A loop tryptophan, set beside a group of aromatic and arginine side chains on neighbouring strands, distinguished the site. The target was a von Hippel-Lindau disease tumour suppressor beta domain-containing protein from Micromonospora, possibly one domain of it, and the binder was an antibody Fv. All structures and binding effects here were predicted, and none were measured.

Target sequence: MRSTGGGRSTYVDFVNARRERVVVYWLDWDGRRRQYRTLGPGESYRQQTYVGHPWVVTNDRGWALACFQPEPETRRAVVR

Starting design: VH: QVQLQESGPGLVKPSQTLSLTCSFSGFSDPIDVHIMGWIRQPSGKGLEWLAYIFGDDSTKYNPSLKSRLTISKDTSKNQVSLKITSVTAADTAVYFCARVNLLVLDYWGQGTLVTVSS VL: DIQMTQSTSSLSASVGDRVTITCRASQRIGYGFAWYQQKPGKAVKLLIYYTSRLQSGVPSRFSGSGSGTDYTLTISSLQQEDFATYFCQQIYDYPFTFGQGTKLEIK

Predicted complex (target, then binder):
Amino acid sequence: MRSTGGGRSTYVDFVNARRERVVVYWLDWDGRRRQYRTLGPGESYRQQTYVGHPWVVTNDRGWALACFQPEPETRRAVVR
Amino acid sequence: QVQLQESGPGLVKPSQTLSLTCSFSGFSDPIDVHIMGWIRQPSGKGLEWLAYIFGDDSTKYNPSLKSRLTISKDTSKNQVSLKITSVTAADTAVYFCARVNLLVLDYWGQGTLVTVSS
Amino acid sequence: DIQMTQSTSSLSASVGDRVTITCRASQRIGYGFAWYQQKPGKAVKLLIYYTSRLQSGVPSRFSGSGSGTDYTLTISSLQQEDFATYFCQQIYDYPFTFGQGTKLEIK
Repeated sequence: MRSTGGGRSTYVDFVNARRERVVVYWLDWDGRRRQYRTLGPGESYRQQTYVGHPWVVTNDRGWALACFQPEPETRRAVVR
Repeated sequence: QVQLQESGPGLVKPSQTLSLTCSFSGFSDPIDVHIMGWIRQPSGKGLEWLAYIFGDDSTKYNPSLKSRLTISKDTSKNQVSLKITSVTAADTAVYFCARVNLLVLDYWGQGTLVTVSS
Repeated sequence: DIQMTQSTSSLSASVGDRVTITCRASQRIGYGFAWYQQKPGKAVKLLIYYTSRLQSGVPSRFSGSGSGTDYTLTISSLQQEDFATYFCQQIYDYPFTFGQGTKLEIK
């Protein structure tokens, strides 16, 4: 998965519903992981992004837990 | 309304440390939500990217200056700081802070001039 | 490092003209490209991001495009307030480099 030339600006509300720390990555135009944030258990934050710009959330070992596609409306992205 | 304002010493002597601060206001989120950056422009010259600091305090530096640069932030004050050690006349420039949205510099401060001169 | 080249350092035009400013990357950078406007004593302003996306609040007379390694900023009908220096930037790989600028002067 990789980012495109970009749709409209939007937000994703990342929520770490796991008991362990997670790492939030933006997947760039080549699908490369660019780290944006770490979240401790129960933490959340709002991320500005664009439609067509996928995100991956991993555990501390780099294992992908979920992938999120931004939508025109702000959506919660809950990692369980 | 979103504002970024740089503050710096104006004049610094060679071999000293240049310290800059950027104050961040008008955003709906605390500064630790945002990626912040520093860019400089020597007089009559182009722009040079210096450093980014991420919400989790991780950093990226321009490799040409990496050993001399330190970027940091103070979330309680909504401030981002840059230090450049061992300055020379080549570090004379206007220094800008900026907010970064997926690598795009969407809001810039007005800039502050720093002159390195004995 | 990726080099960004603006071959024209200064360009003169009249109000109402169609103006095109070019920038060339030393390698393919895809959508990792932006245009900025700089006026003396003022904050730099983002115009175009990801090659062709118009930043909010930027007049629709500004547009951007790219083909291969060549990128353009177009002002369809130049206004007096468009007197400025225009910089391109690649945001594909660190370090994120800028072109040297094109100063647009109004006749």

Numbering is sequential along each chain. H: and L: mark the binder's heavy and light chains, and unprefixed residues belong to the target. Each variant was made from, and compared with, the best design so far, called the working design.

The first variant, L:p.Arg53Gly with L:p.Phe96Gln, left computed binding about level. In CDR-L2, L:Arg53 had rested against Gly6 and hydrogen-bonded to the Gly7 backbone. Glycine gave up these contacts, but framework residue L:Tyr49 took over the bond, perhaps compensating. Position L:96 only grazed Arg34 with either side chain.

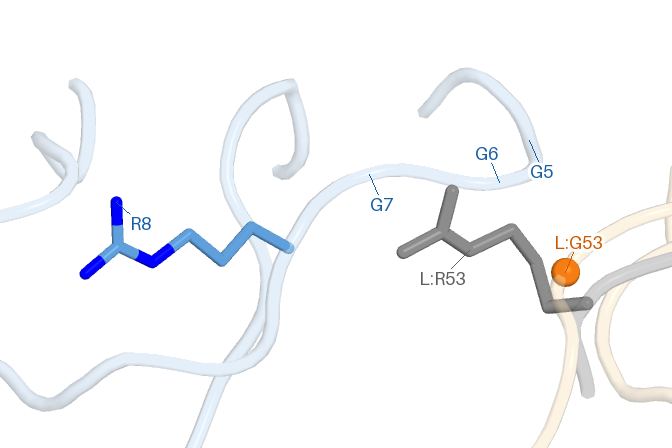
L:p.Arg53Gly near Gly6 and Gly7, with the old side chain gray, the new one orange and target residues blue. Throughout, dashed lines are the polar contacts of just the one model drawn; the text counts only contacts that most of the models share.

Pairing H:p.Asp56Leu with L:p.Phe96Met made little difference to the score. Leucine lost the CDR-H2 aspartate's hydrogen bond to Gln35 and its contact with Arg37, suggesting that these contributed little. L:Met96 stayed at the fringe of Arg34.

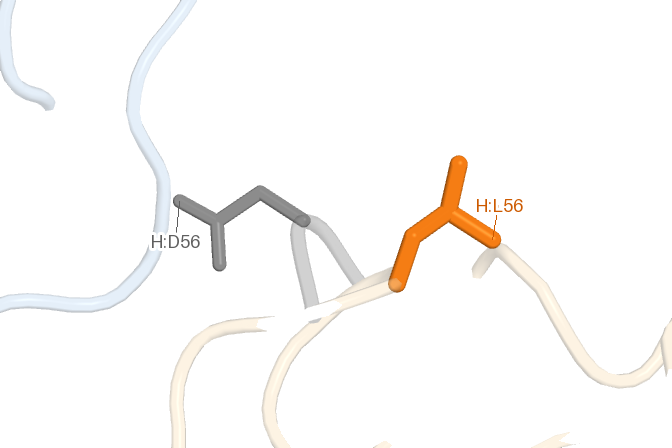
H:p.Asp56Leu, with the old binder overlaid on the new pose and no target residue near enough to draw.

With H:p.Asn101Ser and L:p.Tyr50Leu, computed binding was essentially unchanged. The CDR-H3 serine kept a hydrogen bond to Gln48 and added one to the target's Tyr50. The CDR-L2 leucine no longer reached that tyrosine but still covered Trp29 and His53, so gain and loss may have balanced.

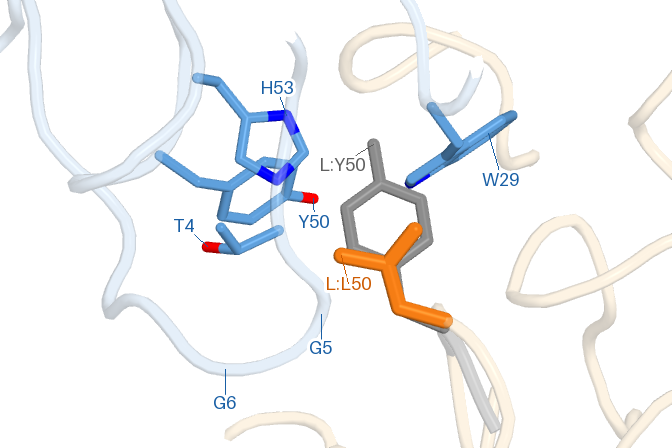
L:p.Tyr50Leu beside the target's Trp29, Tyr50 and His53.

The combination of H:p.Phe54Trp, H:p.Leu102Val and L:p.Tyr92Ile was far inferior by the score. H:Leu102 in CDR-H3 had filled a pocket lined by Trp26, Tyr36, Thr49, Tyr50, His53 and Trp55, while L:Tyr92 in CDR-L3 had engaged Asp30, Arg32 and Arg34. H:Phe54 had been peripheral. The shorter valine may have underfilled the pocket, but no reliable complex was predicted.

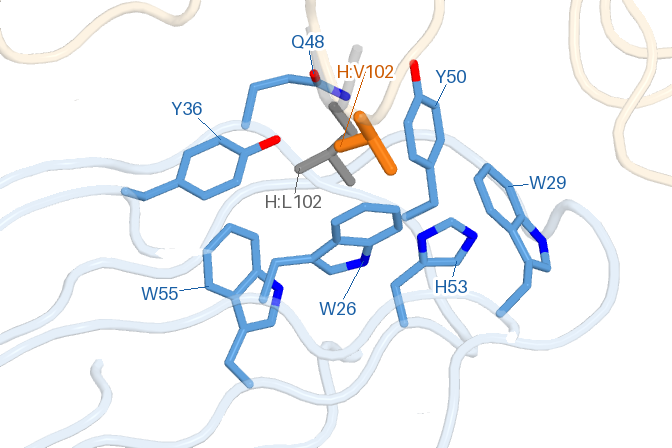
H:p.Leu102Val among Trp26, Tyr36, His53 and Trp55.

After H:p.Val33Tyr and H:p.Ile35Leu, both in CDR-H1, computed binding went up. Valine had only skimmed Arg37 and Arg46, whereas tyrosine lay against Tyr11 and Arg46 and formed a backbone-to-backbone hydrogen bond with Gln48. H:Leu35 preserved the Tyr36 contact, and H:His34 now met Gln48. The ring's longer reach plausibly helped, although neither swap was tested alone. Both entered the working design.

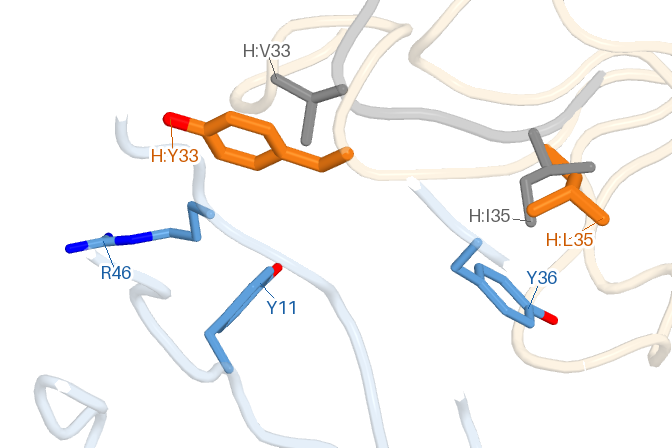
H:p.Val33Tyr and H:p.Ile35Leu near Tyr11, Tyr36 and Arg46, with the old binder overlaid on the new pose.

A variant carrying H:p.Asp29Met, H:p.His34Ser and L:p.Tyr31Asp was inferior by the score. Methionine touched Tyr11 and Arg46 but lacked the aspartate's hydrogen bond to Tyr11, and serine lost hold of Gln48. In CDR-L1, L:Asp31 retained Trp29 but not Thr4 or Gly5. These losses apparently outweighed a new bond from H:Asn101 to Gln48.

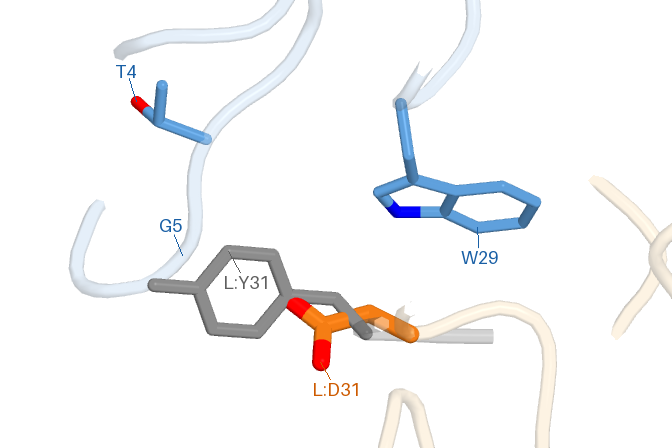
L:p.Tyr31Asp beside Thr4, Gly5 and Trp29.

Together, H:p.Tyr33Gly and L:p.Ile91Tyr sent computed binding sharply down. The binder could not be placed with confidence. Glycine removed the ring that had met Tyr11 and Arg46, and tyrosine may have been too bulky where L:Ile91 had fitted against Trp29.

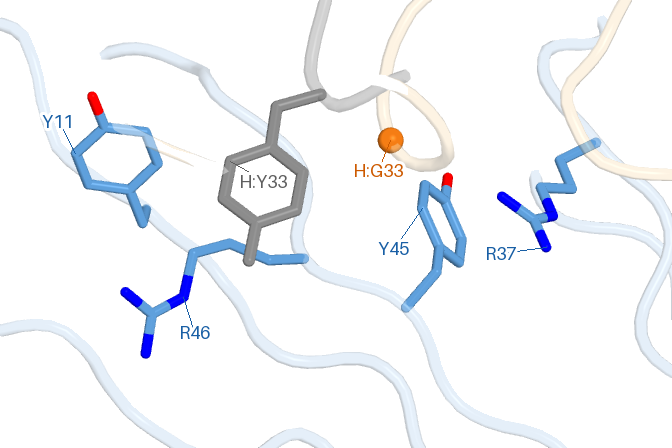
H:p.Tyr33Gly near Tyr11, Tyr45 and Arg46.

The swaps H:p.Gly55Asp and L:p.Tyr50Asn gave a variant far inferior by the score. Asparagine hydrogen-bonded to His53 but surrendered the ring's broad contact with Gly5, Trp29, Tyr50 and His53, and CDR-H1 lost contacts with Tyr11 and Gln48. A new salt bridge from H:Asp55 to Arg37 seemingly could not offset the lost packing.

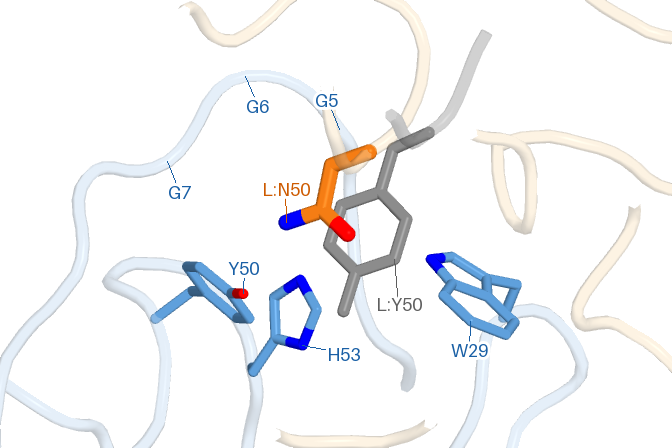
L:p.Tyr50Asn facing the target's Trp29, Tyr50 and His53.

When H:p.Leu102Ile, L:p.Tyr31Arg and L:p.Tyr92Val were combined, computed binding went far down. No dependable arrangement emerged to explain this. Isoleucine branches closer to the backbone than leucine and may have fitted the pocket poorly, while the other swaps removed rings that had lain against Trp29 and Asp30.

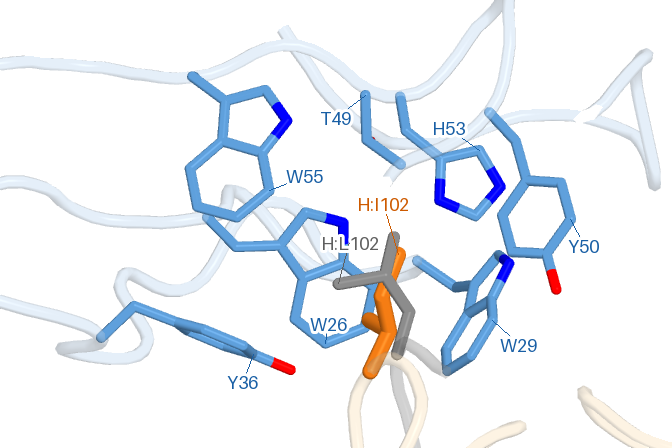
H:p.Leu102Ile among Trp26, Tyr36, His53 and Trp55.

H:p.Asn101Ser with L:p.Gly32Ile proved greatly inferior by the score. The binding mode became uncertain. H:Asn101 had contacted Gln48 and Tyr50, but serine had been tolerated there earlier. Suspicion therefore fell on isoleucine, which added bulk where the CDR-L1 glycine had just brushed Trp29.

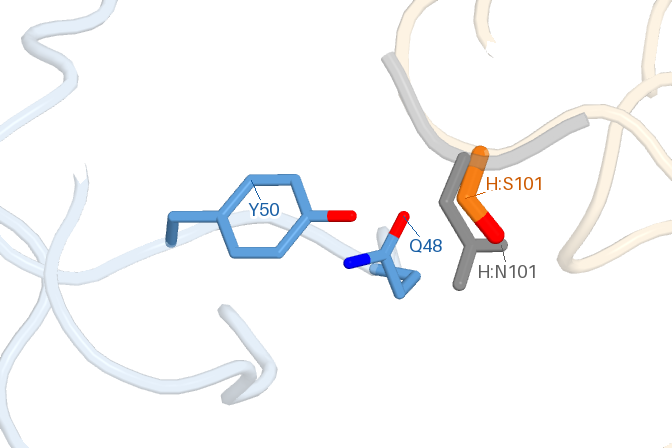
H:p.Asn101Ser beside the target's Gln48 and Tyr50.

The reversion H:p.Tyr33Val, together with H:p.Asn101Gln, scored about the same as the working design, which was retained. Valine lost the Tyr11 contact and the Gln48 backbone bond and scarcely reached Arg46. Glutamine kept Gln48 but not Tyr50. The contacts did not explain this tolerance, which argued against H:Tyr33 being essential.

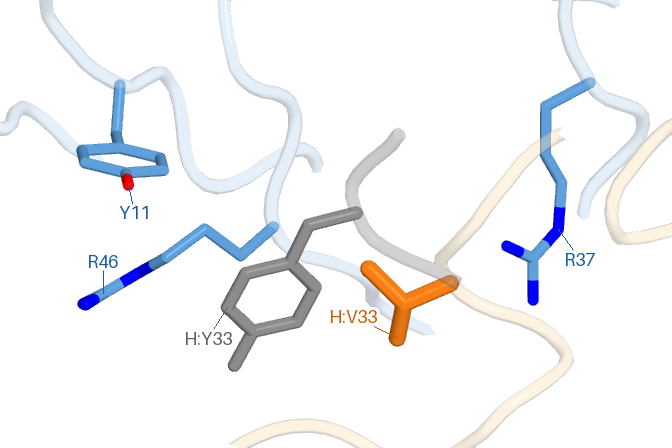
H:p.Tyr33Val near Tyr11, Arg37 and Arg46.

The variant with H:p.Leu103Glu and L:p.Gly30Ser was superior by the score. The CDR-H3 leucine had simply leaned on Trp26 and Arg34. Glutamate kept the Trp26 contact while forming a salt bridge with Arg34 and a hydrogen bond to Tyr36, probably a better match for this positively charged pocket rim. L:Ser30 lightly touched Trp29 and Asp30, and the L:Ile91 backbone gained a bond to Arg34. Both swaps were carried forward, their separate effects unresolved.

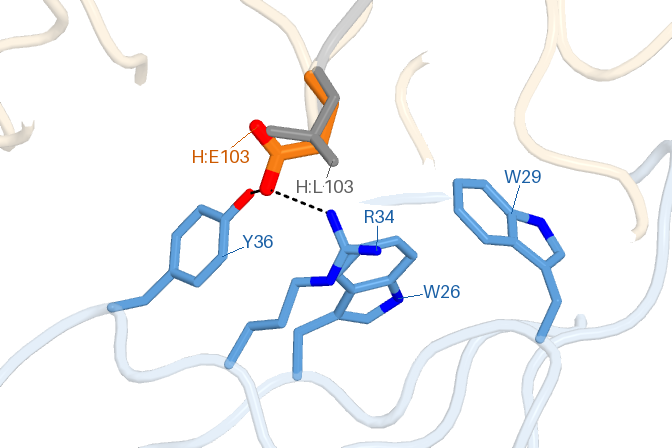
H:p.Leu103Glu beside Trp26, Arg34 and Tyr36.

Introducing H:p.Tyr33Leu and L:p.Tyr92Trp drove computed binding steeply down. Leucine held none of the tyrosine's contacts with Tyr11, Arg46 or Gln48. Tryptophan preserved the packing and backbone bonds of L:Tyr92 but lost its hydrogen bond to Asp30. Since valine had been tolerated at H:33, the lost ring there seemed an incomplete explanation.

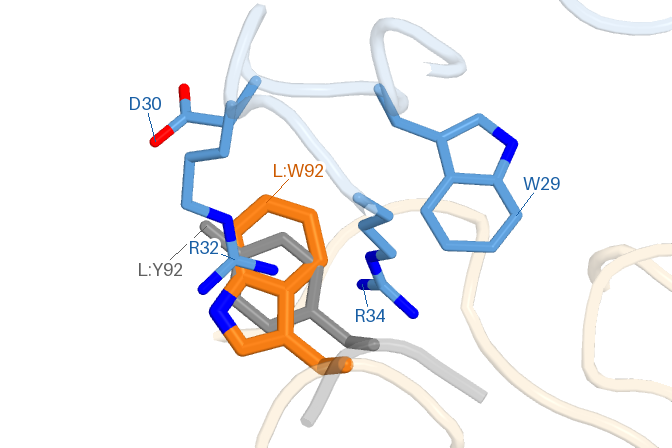
L:p.Tyr92Trp near Trp29, Asp30, Arg32 and Arg34.

L:p.Tyr31Trp plus L:p.Tyr92Phe was inferior by the score. Tryptophan reached beyond Trp29 to Thr4 and Gly5, but phenylalanine, lacking a hydroxyl, lost the Asp30 hydrogen bond and also parted from Trp29. This again suggested a role for that bond, although H:Tyr33 and H:Leu102 lost contacts too.

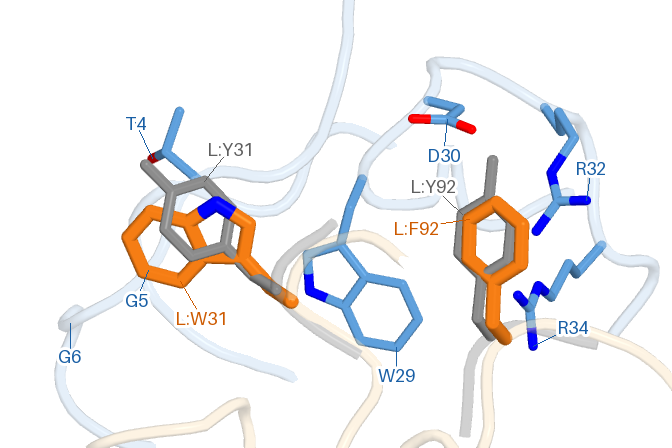
L:p.Tyr92Phe and L:p.Tyr31Trp near Thr4, Gly5, Trp29 and Asp30.

With H:p.Phe54Ile and L:p.Tyr50Val, computed binding went down markedly. Isoleucine maintained the Tyr36 contact, but valine reached only Trp29, leaving the target's Tyr50 and His53. Contacts also shifted elsewhere. Valine may have been too short for an aromatic patch where leucine had sufficed.

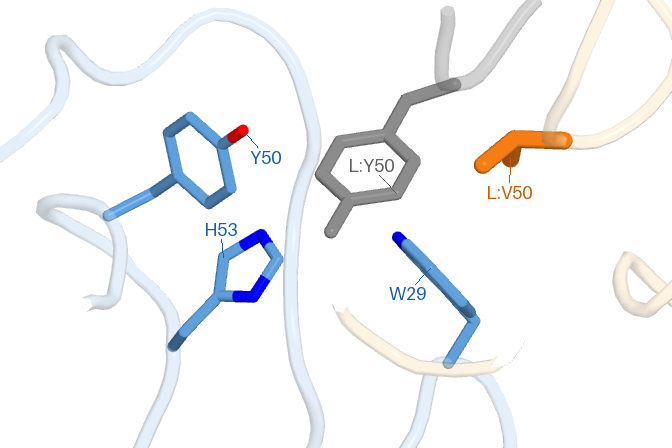
L:p.Tyr50Val facing the target's Trp29, Tyr50 and His53.

Combining H:p.Phe54Asn, H:p.Lys60Arg and H:p.Leu102His yielded a variant superior by the score. Like leucine, histidine nestled against Trp26, Thr49, Tyr50 and Trp55, but it also hydrogen-bonded to Tyr36, Thr49 and His53. Its polar ring appeared to suit a pocket that was both aromatic and polar. In CDR-H2, H:Asn54 traded packing against Tyr36 for a bond to its backbone, while H:Arg60, like the lysine, made no lasting contact. CDR-H1 left Tyr11 and gained Tyr45 and Arg37. All three swaps joined the working design, though none could be credited alone.

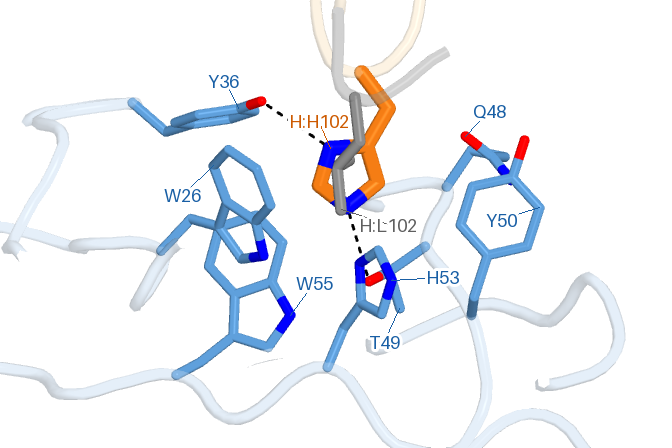
H:p.Leu102His among Trp26, Tyr36, Thr49, His53 and Trp55.

The set L:p.Gly32Leu, L:p.Ile91Trp and L:p.Tyr92Glu took computed binding far down. No trustworthy complex was obtained. The larger residues at L:32 and L:91 may have crowded Trp29, and glutamate would have replaced a hydrogen-bond partner of Asp30 with a repelling charge.

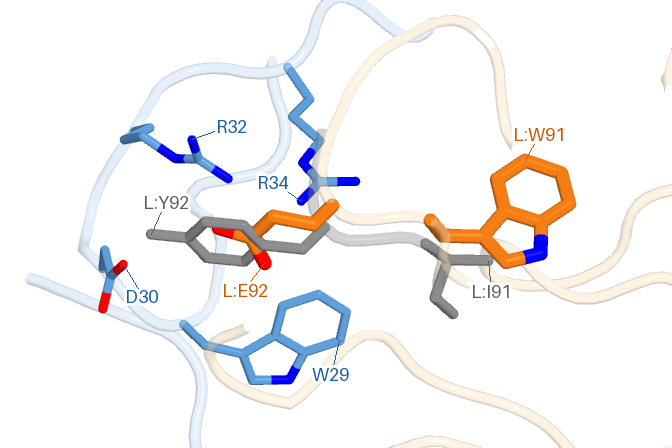
L:p.Tyr92Glu and L:p.Ile91Trp near Trp29, Asp30, Arg32 and Arg34, with the variant overlaid on the earlier design's pose.

The best design overall carried H:p.Val33Tyr, H:p.Ile35Leu, H:p.Phe54Asn, H:p.Lys60Arg, H:p.Leu102His, H:p.Leu103Glu and L:p.Gly30Ser. It was far superior to the start by the score, and its interface was predicted with moderate confidence.

Final design: VH: QVQLQESGPGLVKPSQTLSLTCSFSGFSDPIDYHLMGWIRQPSGKGLEWLAYINGDDSTRYNPSLKSRLTISKDTSKNQVSLKITSVTAADTAVYFCARVNHEVLDYWGQGTLVTVSS VL: DIQMTQSTSSLSASVGDRVTITCRASQRISYGFAWYQQKPGKAVKLLIYYTSRLQSGVPSRFSGSGSGTDYTLTISSLQQEDFATYFCQQIYDYPFTFGQGTKLEIK

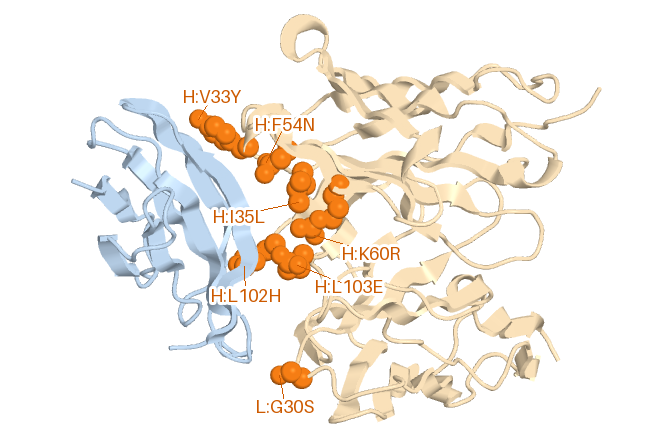
The whole final complex, with the target pale blue, the binder pale orange and side chains that differ from the start as orange spheres.

The predictions favored a CDR-H3 that combined packing with polar bonds: histidine at H:102 in the aromatic pocket and glutamate at H:103 beside Arg34. Around Trp29 and Asp30, they favored tyrosines at L:31, L:50 and L:92, isoleucine at L:91 and glycine at L:32, while L:Asp93, never varied, paired with Arg32. Tyrosine at H:33 and asparagine at H:54 supplied further strand contacts. Because swaps always came in groups, the choices to avoid remained inferences: valine or isoleucine at H:102, added bulk at L:32 or L:91, valine or asparagine at L:50, and replacement of L:Tyr92, which accompanied lower computed binding every time.